Edits to a minibinder against an SCP-like protein from Strongyloidea

The target is an SCP-like protein from Strongyloidea, possibly a single domain of it: MTDNVRQKFLDVHNKYREMVAKGEAEDGLGGKAPKAARMFKLRYDCGLESTAVEYAKKCNYDHSPLEERSYAGENLYSSENPKMDKMQVAERAPEVWFEELKKYGVGQENVLTEKLWARPDTQIGHYTQMIWQSTRYIGCGVQHCPSQTLAVCHYSRGGNVMGEKIYDAGEPCSMCPLFDKCATTSEKLCLTE

The starting design is a 63-residue minibinder: MDIEEVEIEGQRFLAEVWYNRKGDLIMNIVYVLDDTEEARRLALYQFRLTPDGELIAKKRMEN

Co-folded model of the target and the binder:
Amino acid sequence: MTDNVRQKFLDVHNKYREMVAKGEAEDGLGGKAPKAARMFKLRYDCGLESTAVEYAKKCNYDHSPLEERSYAGENLYSSENPKMDKMQVAERAPEVWFEELKKYGVGQENVLTEKLWARPDTQIGHYTQMIWQSTRYIGCGVQHCPSQTLAVCHYSRGGNVMGEKIYDAGEPCSMCPLFDKCATTSEKLCLTE
Amino acid sequence: MDIEEVEIEGQRFLAEVWYNRKGDLIMNIVYVLDDTEEARRLALYQFRLTPDGELIAKKRMEN
């Protein structure tokens, strides 16, 4: 992993988190995903990168054991091009994960229910992990494998807890800790310390 | 972020702990201390203890 590739993963995740927080993201079940009152700006974590890189080297397009990532959340992306440019991977993997919102939808309740999760021929768990409110840190790895390029991202706190809200709906930053303020005047995300 | 040793159904874990807005104590397991099948099964859940003392388990989902 180079500084440019890790920064791209981070920036693209925060772009999508802000897009959702502003109410600008289309939901495939209709309308826009609700605005987020307490969406945190992710920070990059080298410990999470270490576990993601270590797993990516195994070249398995399957979830890693939870104990190998200290129970962090995990998103996987695979390209059939075994030499896909790593900067392109850092842009494309989050894009494919986020597209689940428009493609399959989540709905205005914004709760990860068994009914929502179990809909046949759908997949929303990459999106919901990317946007999970209590997730504050990310680390990723990219591996050129013999027959694929594999991307692995690890998330702390891990998201996708059944029965929980994905995030609190409301005006951006209105529930941020410390004076209900965004991290910056130009971004609609809470500060992650 | 407080990491504490917790015991759930006779098994020991390290967990992140915090209170949610309802006053539930959230126990988010990050490490399993006992090498047992029961501990590994329990670690598939996030636990919360309500103010009334009810232990609730919620499943962690993977795509």

All structures and binding effects described here come from computation, not measurement.

The first mutant combines A43→I and K59→R, and is predicted to bind much more weakly than the starting design. In the start, the binder's A43 sits in the helix against target Y71, while K59, in the fifth strand, makes a backbone hydrogen bond with target M162. The mutant has no reliable bound structure. Branched isoleucine may crowd Y71, but the two edits cannot be separated.

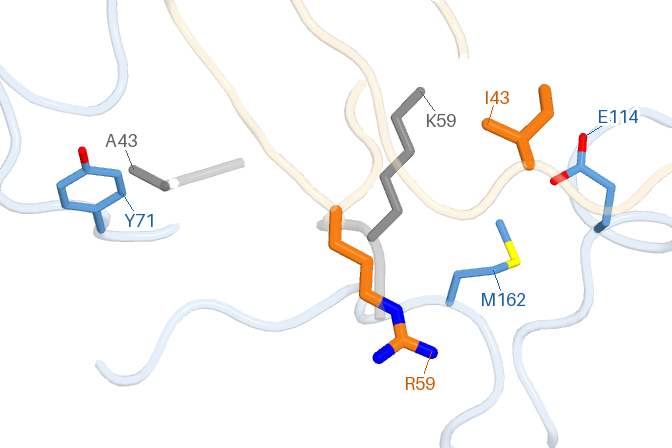
K59→R and A43→I near target Y71, E114 and M162, with old side chains in gray, new ones in orange and target residues in blue. Dashes in these pictures mark polar contacts in a single prediction; the text goes by what most predictions agree on, which may be fewer bonds.

With R21→P, L44→A and K59→E, predicted binding is far weaker than at the start. The binder's loop residue R21 had rested on target M175, close to the like charge of target R38, and helix residue L44 had grazed target L66. No dependable placement emerges. Proline restricts the loop, alanine removes hydrophobic bulk and glutamate reverses a charge, so any of them could be responsible.

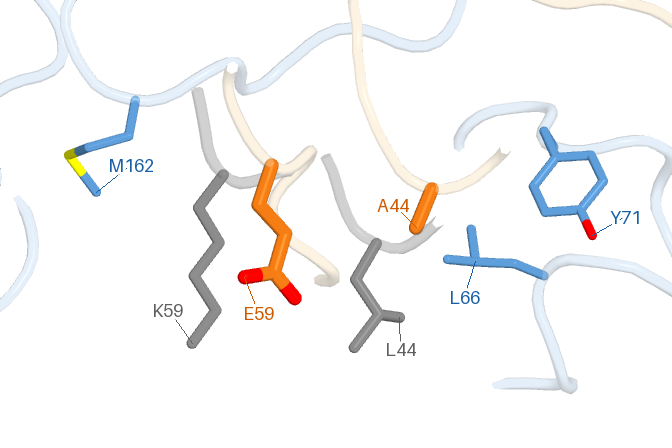
K59→E and L44→A, shown with target L66, Y71 and M162.

A mutant carrying L44→V, M61→G and E62→W is also predicted to bind much more weakly. In the starting binder's C-terminal tail, M61 lies against target W117, N160 and M162 and shares a backbone hydrogen bond with N160. Beside it, E62 touches target H63 and forms a salt bridge with target R69. Glycine has no side chain to pack and tryptophan has no charge to pair, though the mutant's position is too uncertain to show what is lost.

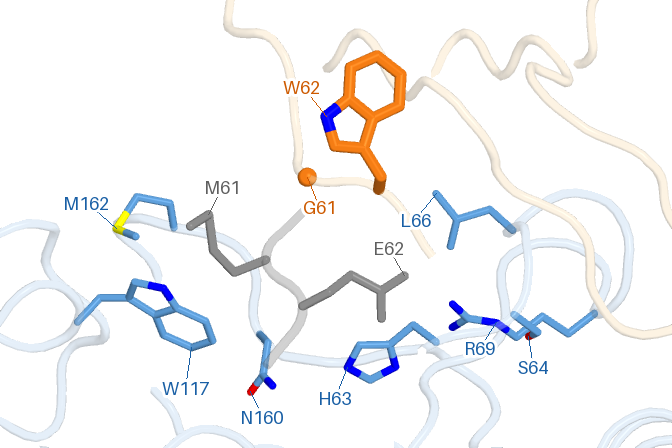
E62→W and M61→G laid onto the earlier design's pose, near target H63, R69, W117, N160 and M162.

Pairing A43→Y with R60→P gives far weaker predicted binding. Both original residues lean on target Y71, one from the binder's helix and one from its tail. Tyrosine needs much more room than alanine, and proline constrains the backbone between K59 and M61, which both hydrogen-bond to the target. These explanations are tentative because the mutant has no trustworthy pose.

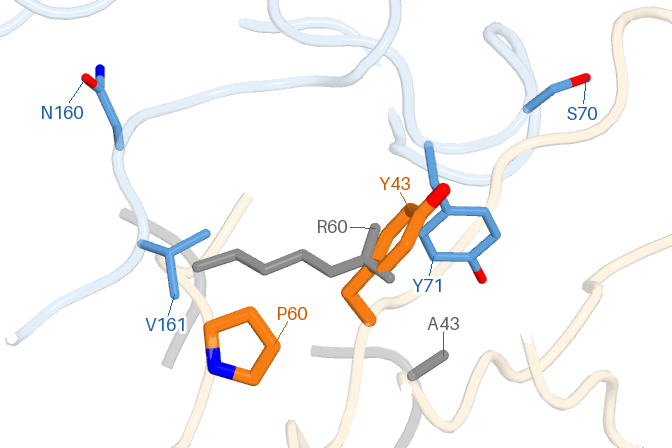
R60→P and A43→Y laid onto the earlier design's pose, beside target S70, Y71, N160 and V161.

E62→S and N63→D change the last two residues, and the mutant is predicted to bind much more weakly. Serine still touches target H63 but gives up the salt bridge to target R69. The binder's N63 had nestled against target Q123, G125 and H126, hydrogen-bonding to the G125 backbone. Aspartate instead bonds to the H126 backbone and contacts target W117 and G125. An extra negative charge beside the chain's own terminal carboxylate may suit this site less well than a neutral amide.

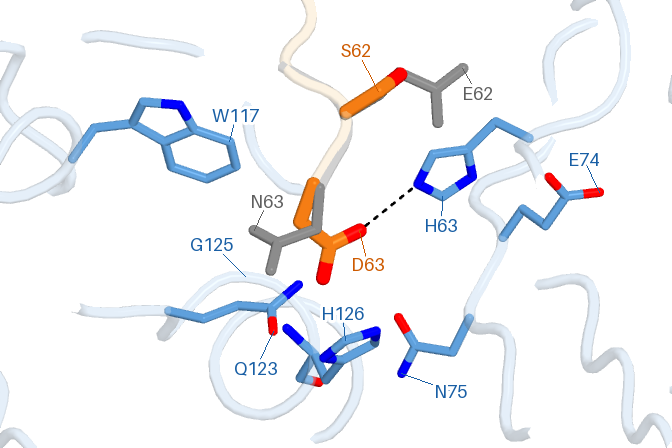
N63→D and E62→S among target H63, N75, W117, Q123, G125 and H126.

The next mutant, E16→R with Q46→I and E62→K, is expected to bind far more weakly. The binder's E16, in the second strand, had formed a salt bridge with target R157, and Q46, in the fourth, had packed against target V161. No clear binding mode is found. Both charge reversals put a positive side chain where an acid faced a target arginine, making repulsion a plausible cause.

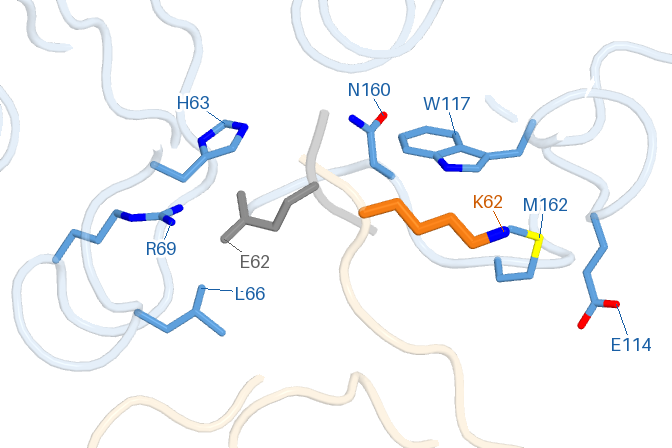
E62→K laid onto the earlier design's pose, near target H63, L66 and R69.

R60→L together with E62→Y lowers predicted binding sharply. The original tail residues contact target Y71 and R69 respectively, and both are long and charged. Their replacements are uncharged and more hydrophobic, which may be a poor match for this partly polar surface. The modelled complex is too uncertain to show new contacts.

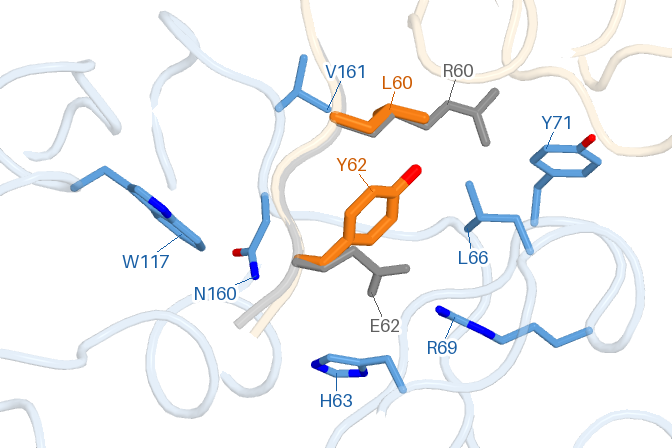
E62→Y and R60→L with target H63, R69, Y71 and N160.

When E16→Y, I29→Y and R60→Q are combined, the binder is predicted to bind much more weakly and cannot be placed with confidence. The edits remove the acid facing target R157, enlarge a third-strand residue that only brushed target Y71, and shorten the tail residue lying on that same tyrosine. Each edit at binder position 60 so far has accompanied a large drop, but none has come alone.

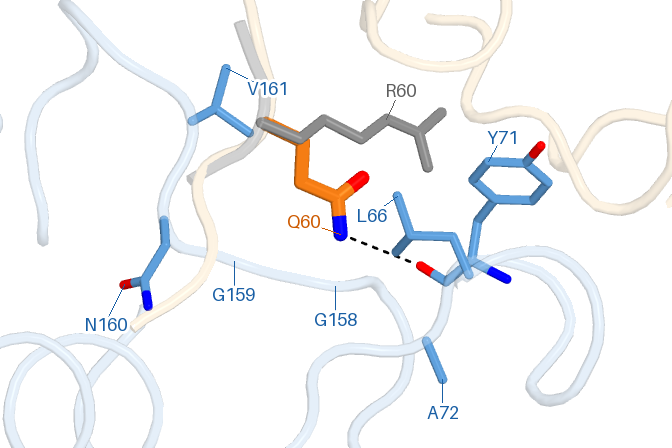
R60→Q near target Y71, G159, N160 and V161.

The mutant with V30→L and E62→Q is predicted to bind more weakly than the start. Leucine, like the valine it replaces in the third strand, only skims target S70 and Y71. Glutamine keeps contact with target H63 and turns the salt bridge with target R69 into a neutral hydrogen bond, a possible cost. Elsewhere, the binder's R21 gains a salt bridge to target D168 and its N63 gains hydrogen bonds to target H63 and N75, evidently without offsetting the loss.

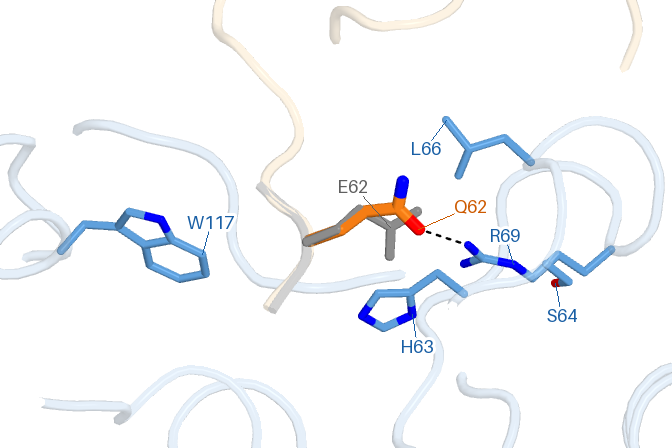
E62→Q beside target H63, L66 and R69.

R21→Y and K22→D alter adjacent loop residues, and this mutant is predicted to bind more tightly than the start. Tyrosine keeps the contact with target M175 and packs against target R38, where arginine had brought a like charge. D22 lightly touches target K165, whereas lysine had no consistent partner. Removing two positive charges near basic target residues probably helps, although the edits' shares are unknown and binder K58 stops packing on target E164. Both edits carry forward in the best design so far.

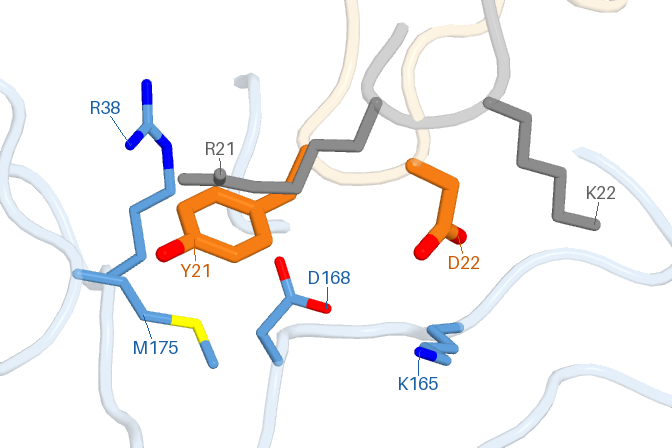
R21→Y and K22→D with target R38, K165, D168 and M175.

Adding V30→F and E62→Y to that design yields much weaker predicted binding. The binder's V30 had sat at the edge of target S70 and Y71, where a large ring may not fit, and tyrosine cannot reproduce glutamate's salt bridge with target R69. With no credible bound arrangement, neither idea can be checked.

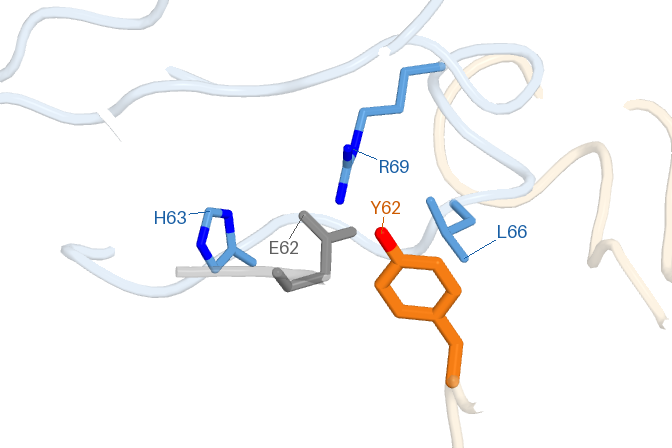
E62→Y laid onto the earlier design's pose, next to target H63, L66 and R69.

With W18→Q and E62→R, the mutant is predicted to bind far more weakly than the best design so far. The binder's W18, in the second strand, had laid its ring against target R157, while glutamine merely grazes target R136. R62 trades the salt bridge with target R69 for one with target D62. Binder N28 picks up contact with R157, but binder N63 loses its hydrogen bonds to target H63 and G125, bonding to target Q123 instead. The new contacts apparently cannot make up for the lost aromatic packing and the rearranged tail.

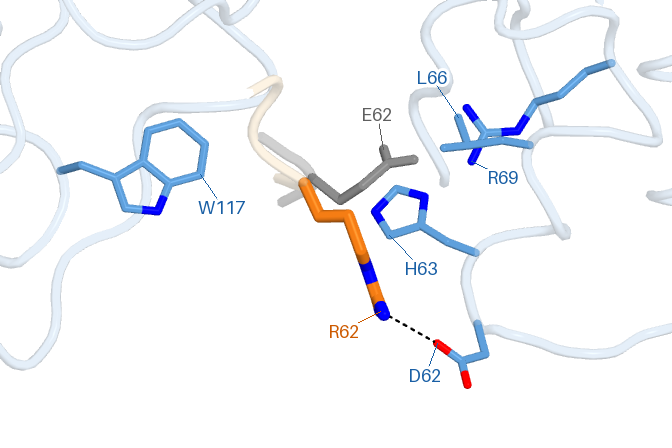
E62→R among target D62, H63, R69 and W117.

M61→N with E62→M is predicted to bind more tightly than the best design so far. N61 keeps the backbone hydrogen bond to target N160 but loses methionine's packing, and M62 has no persistent target contact. Binder N63 also loses hydrogen bonds to target H63 and G125. Farther away, binder E16 exchanges its salt bridge with target R157 for a hydrogen bond to target S156, and binder W18 gains contact with target S134. The local contacts do not explain the improvement, but they show that the R69 salt bridge is not indispensable. This becomes the best design so far.

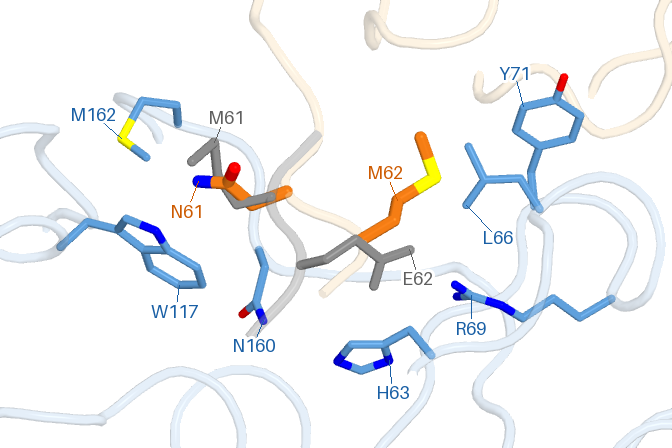
M61→N and E62→M near target H63, R69, W117, N160 and M162.

The following mutant makes V32→I, N61→M and M62→E, and it is predicted to bind more tightly than that design. The two reversions restore M61's packing on target W117, N160 and M162 and E62's contacts with target H63 and R69. Binder N63 now hydrogen-bonds to target H63, H126 and the G125 backbone, while binder K58 loses its salt bridge to target E164.

This mutant is the new best design so far. It differs from the earlier R21→Y, K22→D design only by V32→I, so the net gain over that design belongs to this third-strand edit. Isoleucine touches target Y71 less than valine did, which leaves the gain unexplained by direct contact, though an effect on the binder's own packing is possible.

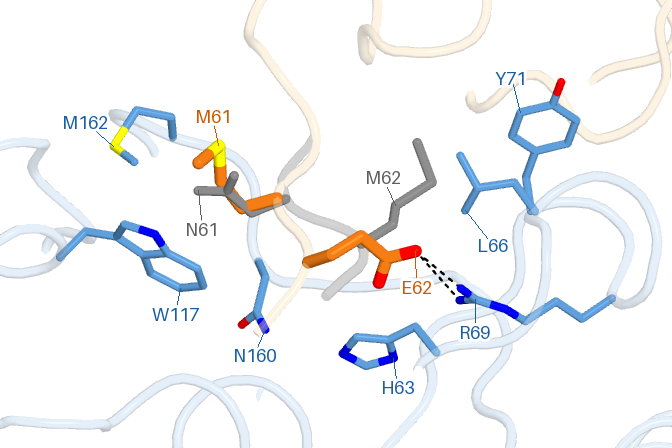
N61→M and M62→E with target H63, R69, W117, N160 and M162.

Introducing A43→N and E62→A makes predicted binding much weaker than for the best design so far. N43 adds a hydrogen bond to target Y71, while A62 loses the bridge to target R69 and bonds to target H63 through its backbone. Binder E16 and K58 regain their salt bridges, but W18 leaves target S134 and Y21 leaves target R38. A larger residue at 43 may shift the binder enough to loosen that aromatic packing, though the edit at 62 could also contribute.

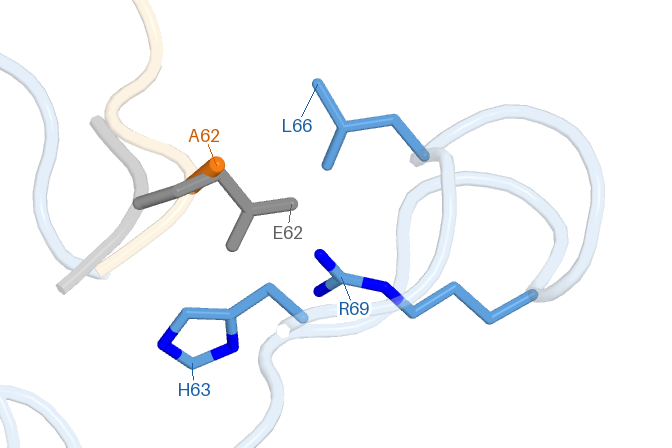
E62→A beside target H63, L66 and R69.

A mutant with K59→R and N63→F is predicted to bind more weakly. R59 retains the backbone bond with target M162 and adds a salt bridge to target E114. F63 packs against target W117, Q123 and G125 and keeps a backbone bond to target H63. Its ring, however, cannot supply asparagine's hydrogen bonds to target N75, H126 and the G125 backbone, and that loss plausibly outweighs the added contacts.

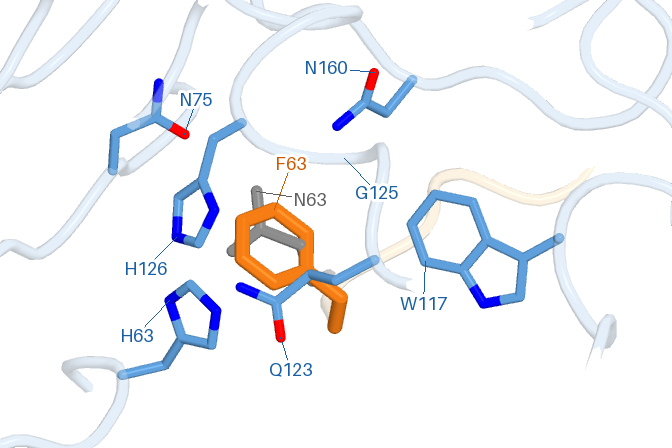
N63→F among target H63, N75, W117, Q123, G125 and H126.

For A43→F with L44→K, both in the helix, the prediction is far weaker binding. F43 still meets target Y71, but K44 loses leucine's light contact with target L66. Binder R48 and K58 gain contacts with target E164 and R60 settles on Y71, while W18 and V30 come away from target S134 and S70. This again suggests a shifted binder, whether from bulk at 43 or from a charge replacing a hydrophobic residue at 44.

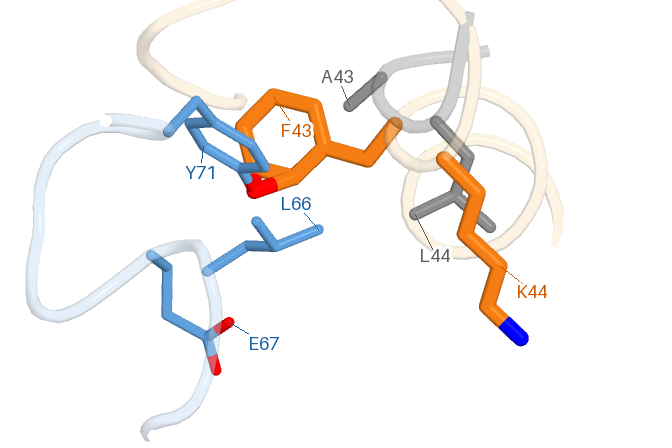
A43→F and L44→K near target L66, E67 and Y71.

E4→R, Y31→P and L44→N together are predicted to bind much more weakly than the best design so far. Position 4, in the first strand, stays clear of the target, N44 still brushes target L66, and P31 gains contact with target Y71. Binder D22 and R40 form salt bridges with target K165 and E67, but the contacts of E16, W18 and V30 with target S156, S134 and S70 disappear. Proline lacks the backbone NH used in strand pairing, so it may distort the sheet that presents these residues.

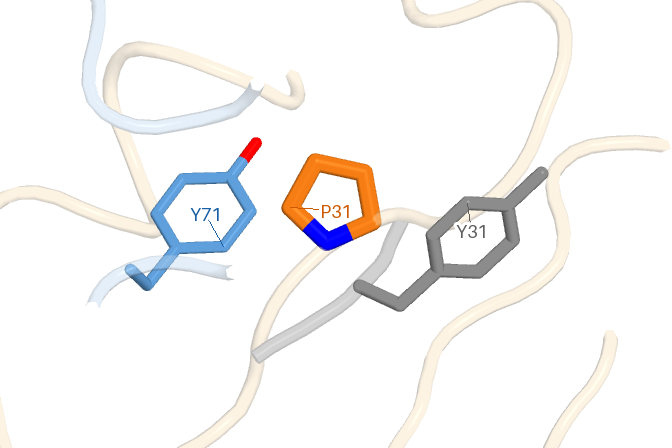
Y31→P next to target Y71.

The best design overall carries R21→Y, K22→D and V32→I. It is predicted to bind much more tightly than the start, with a confidently modelled interface. Its sequence is: MDIEEVEIEGQRFLAEVWYNYDGDLIMNIVYILDDTEEARRLALYQFRLTPDGELIAKKRMEN

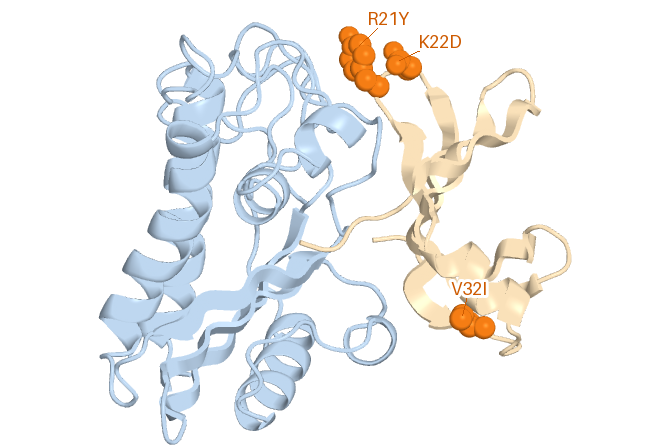
The whole final complex, with the target in pale blue, the binder in pale orange and the side chains that differ from the start as orange spheres.

The predictions favor a binder whose last strand and tail run along target N160 to M162, held by backbone hydrogen bonds from positions 59 and 61, with Q46 and K58 against target V161 and R48 paired with target E164. In the best design, methionine at 61 covers target W117, glutamate at 62 pairs with target R69, and asparagine at 63 hydrogen-bonds around target H63, N75, G125 and H126. N61 with M62 is also tolerated, but every other mutant that replaces E62 or N63 is predicted to bind more weakly.

Along the rest of the interface, the predictions favor E16 and an aromatic W18 near target S156, R157 and S134. They also favor an uncharged aromatic at 21 against target R38 and M175, together with an acid at 22. Around target S70 and Y71, the preferred set is a small A43, a compact V30, isoleucine at 32 and the original R60, with leucine kept at 44. The things to avoid appear to be bulk at 30 or 43, positive charge facing the target's arginines, and proline within the sheet or tail. Because the edits came in groups, most of these preferences are inferences about combinations rather than effects established for single residues.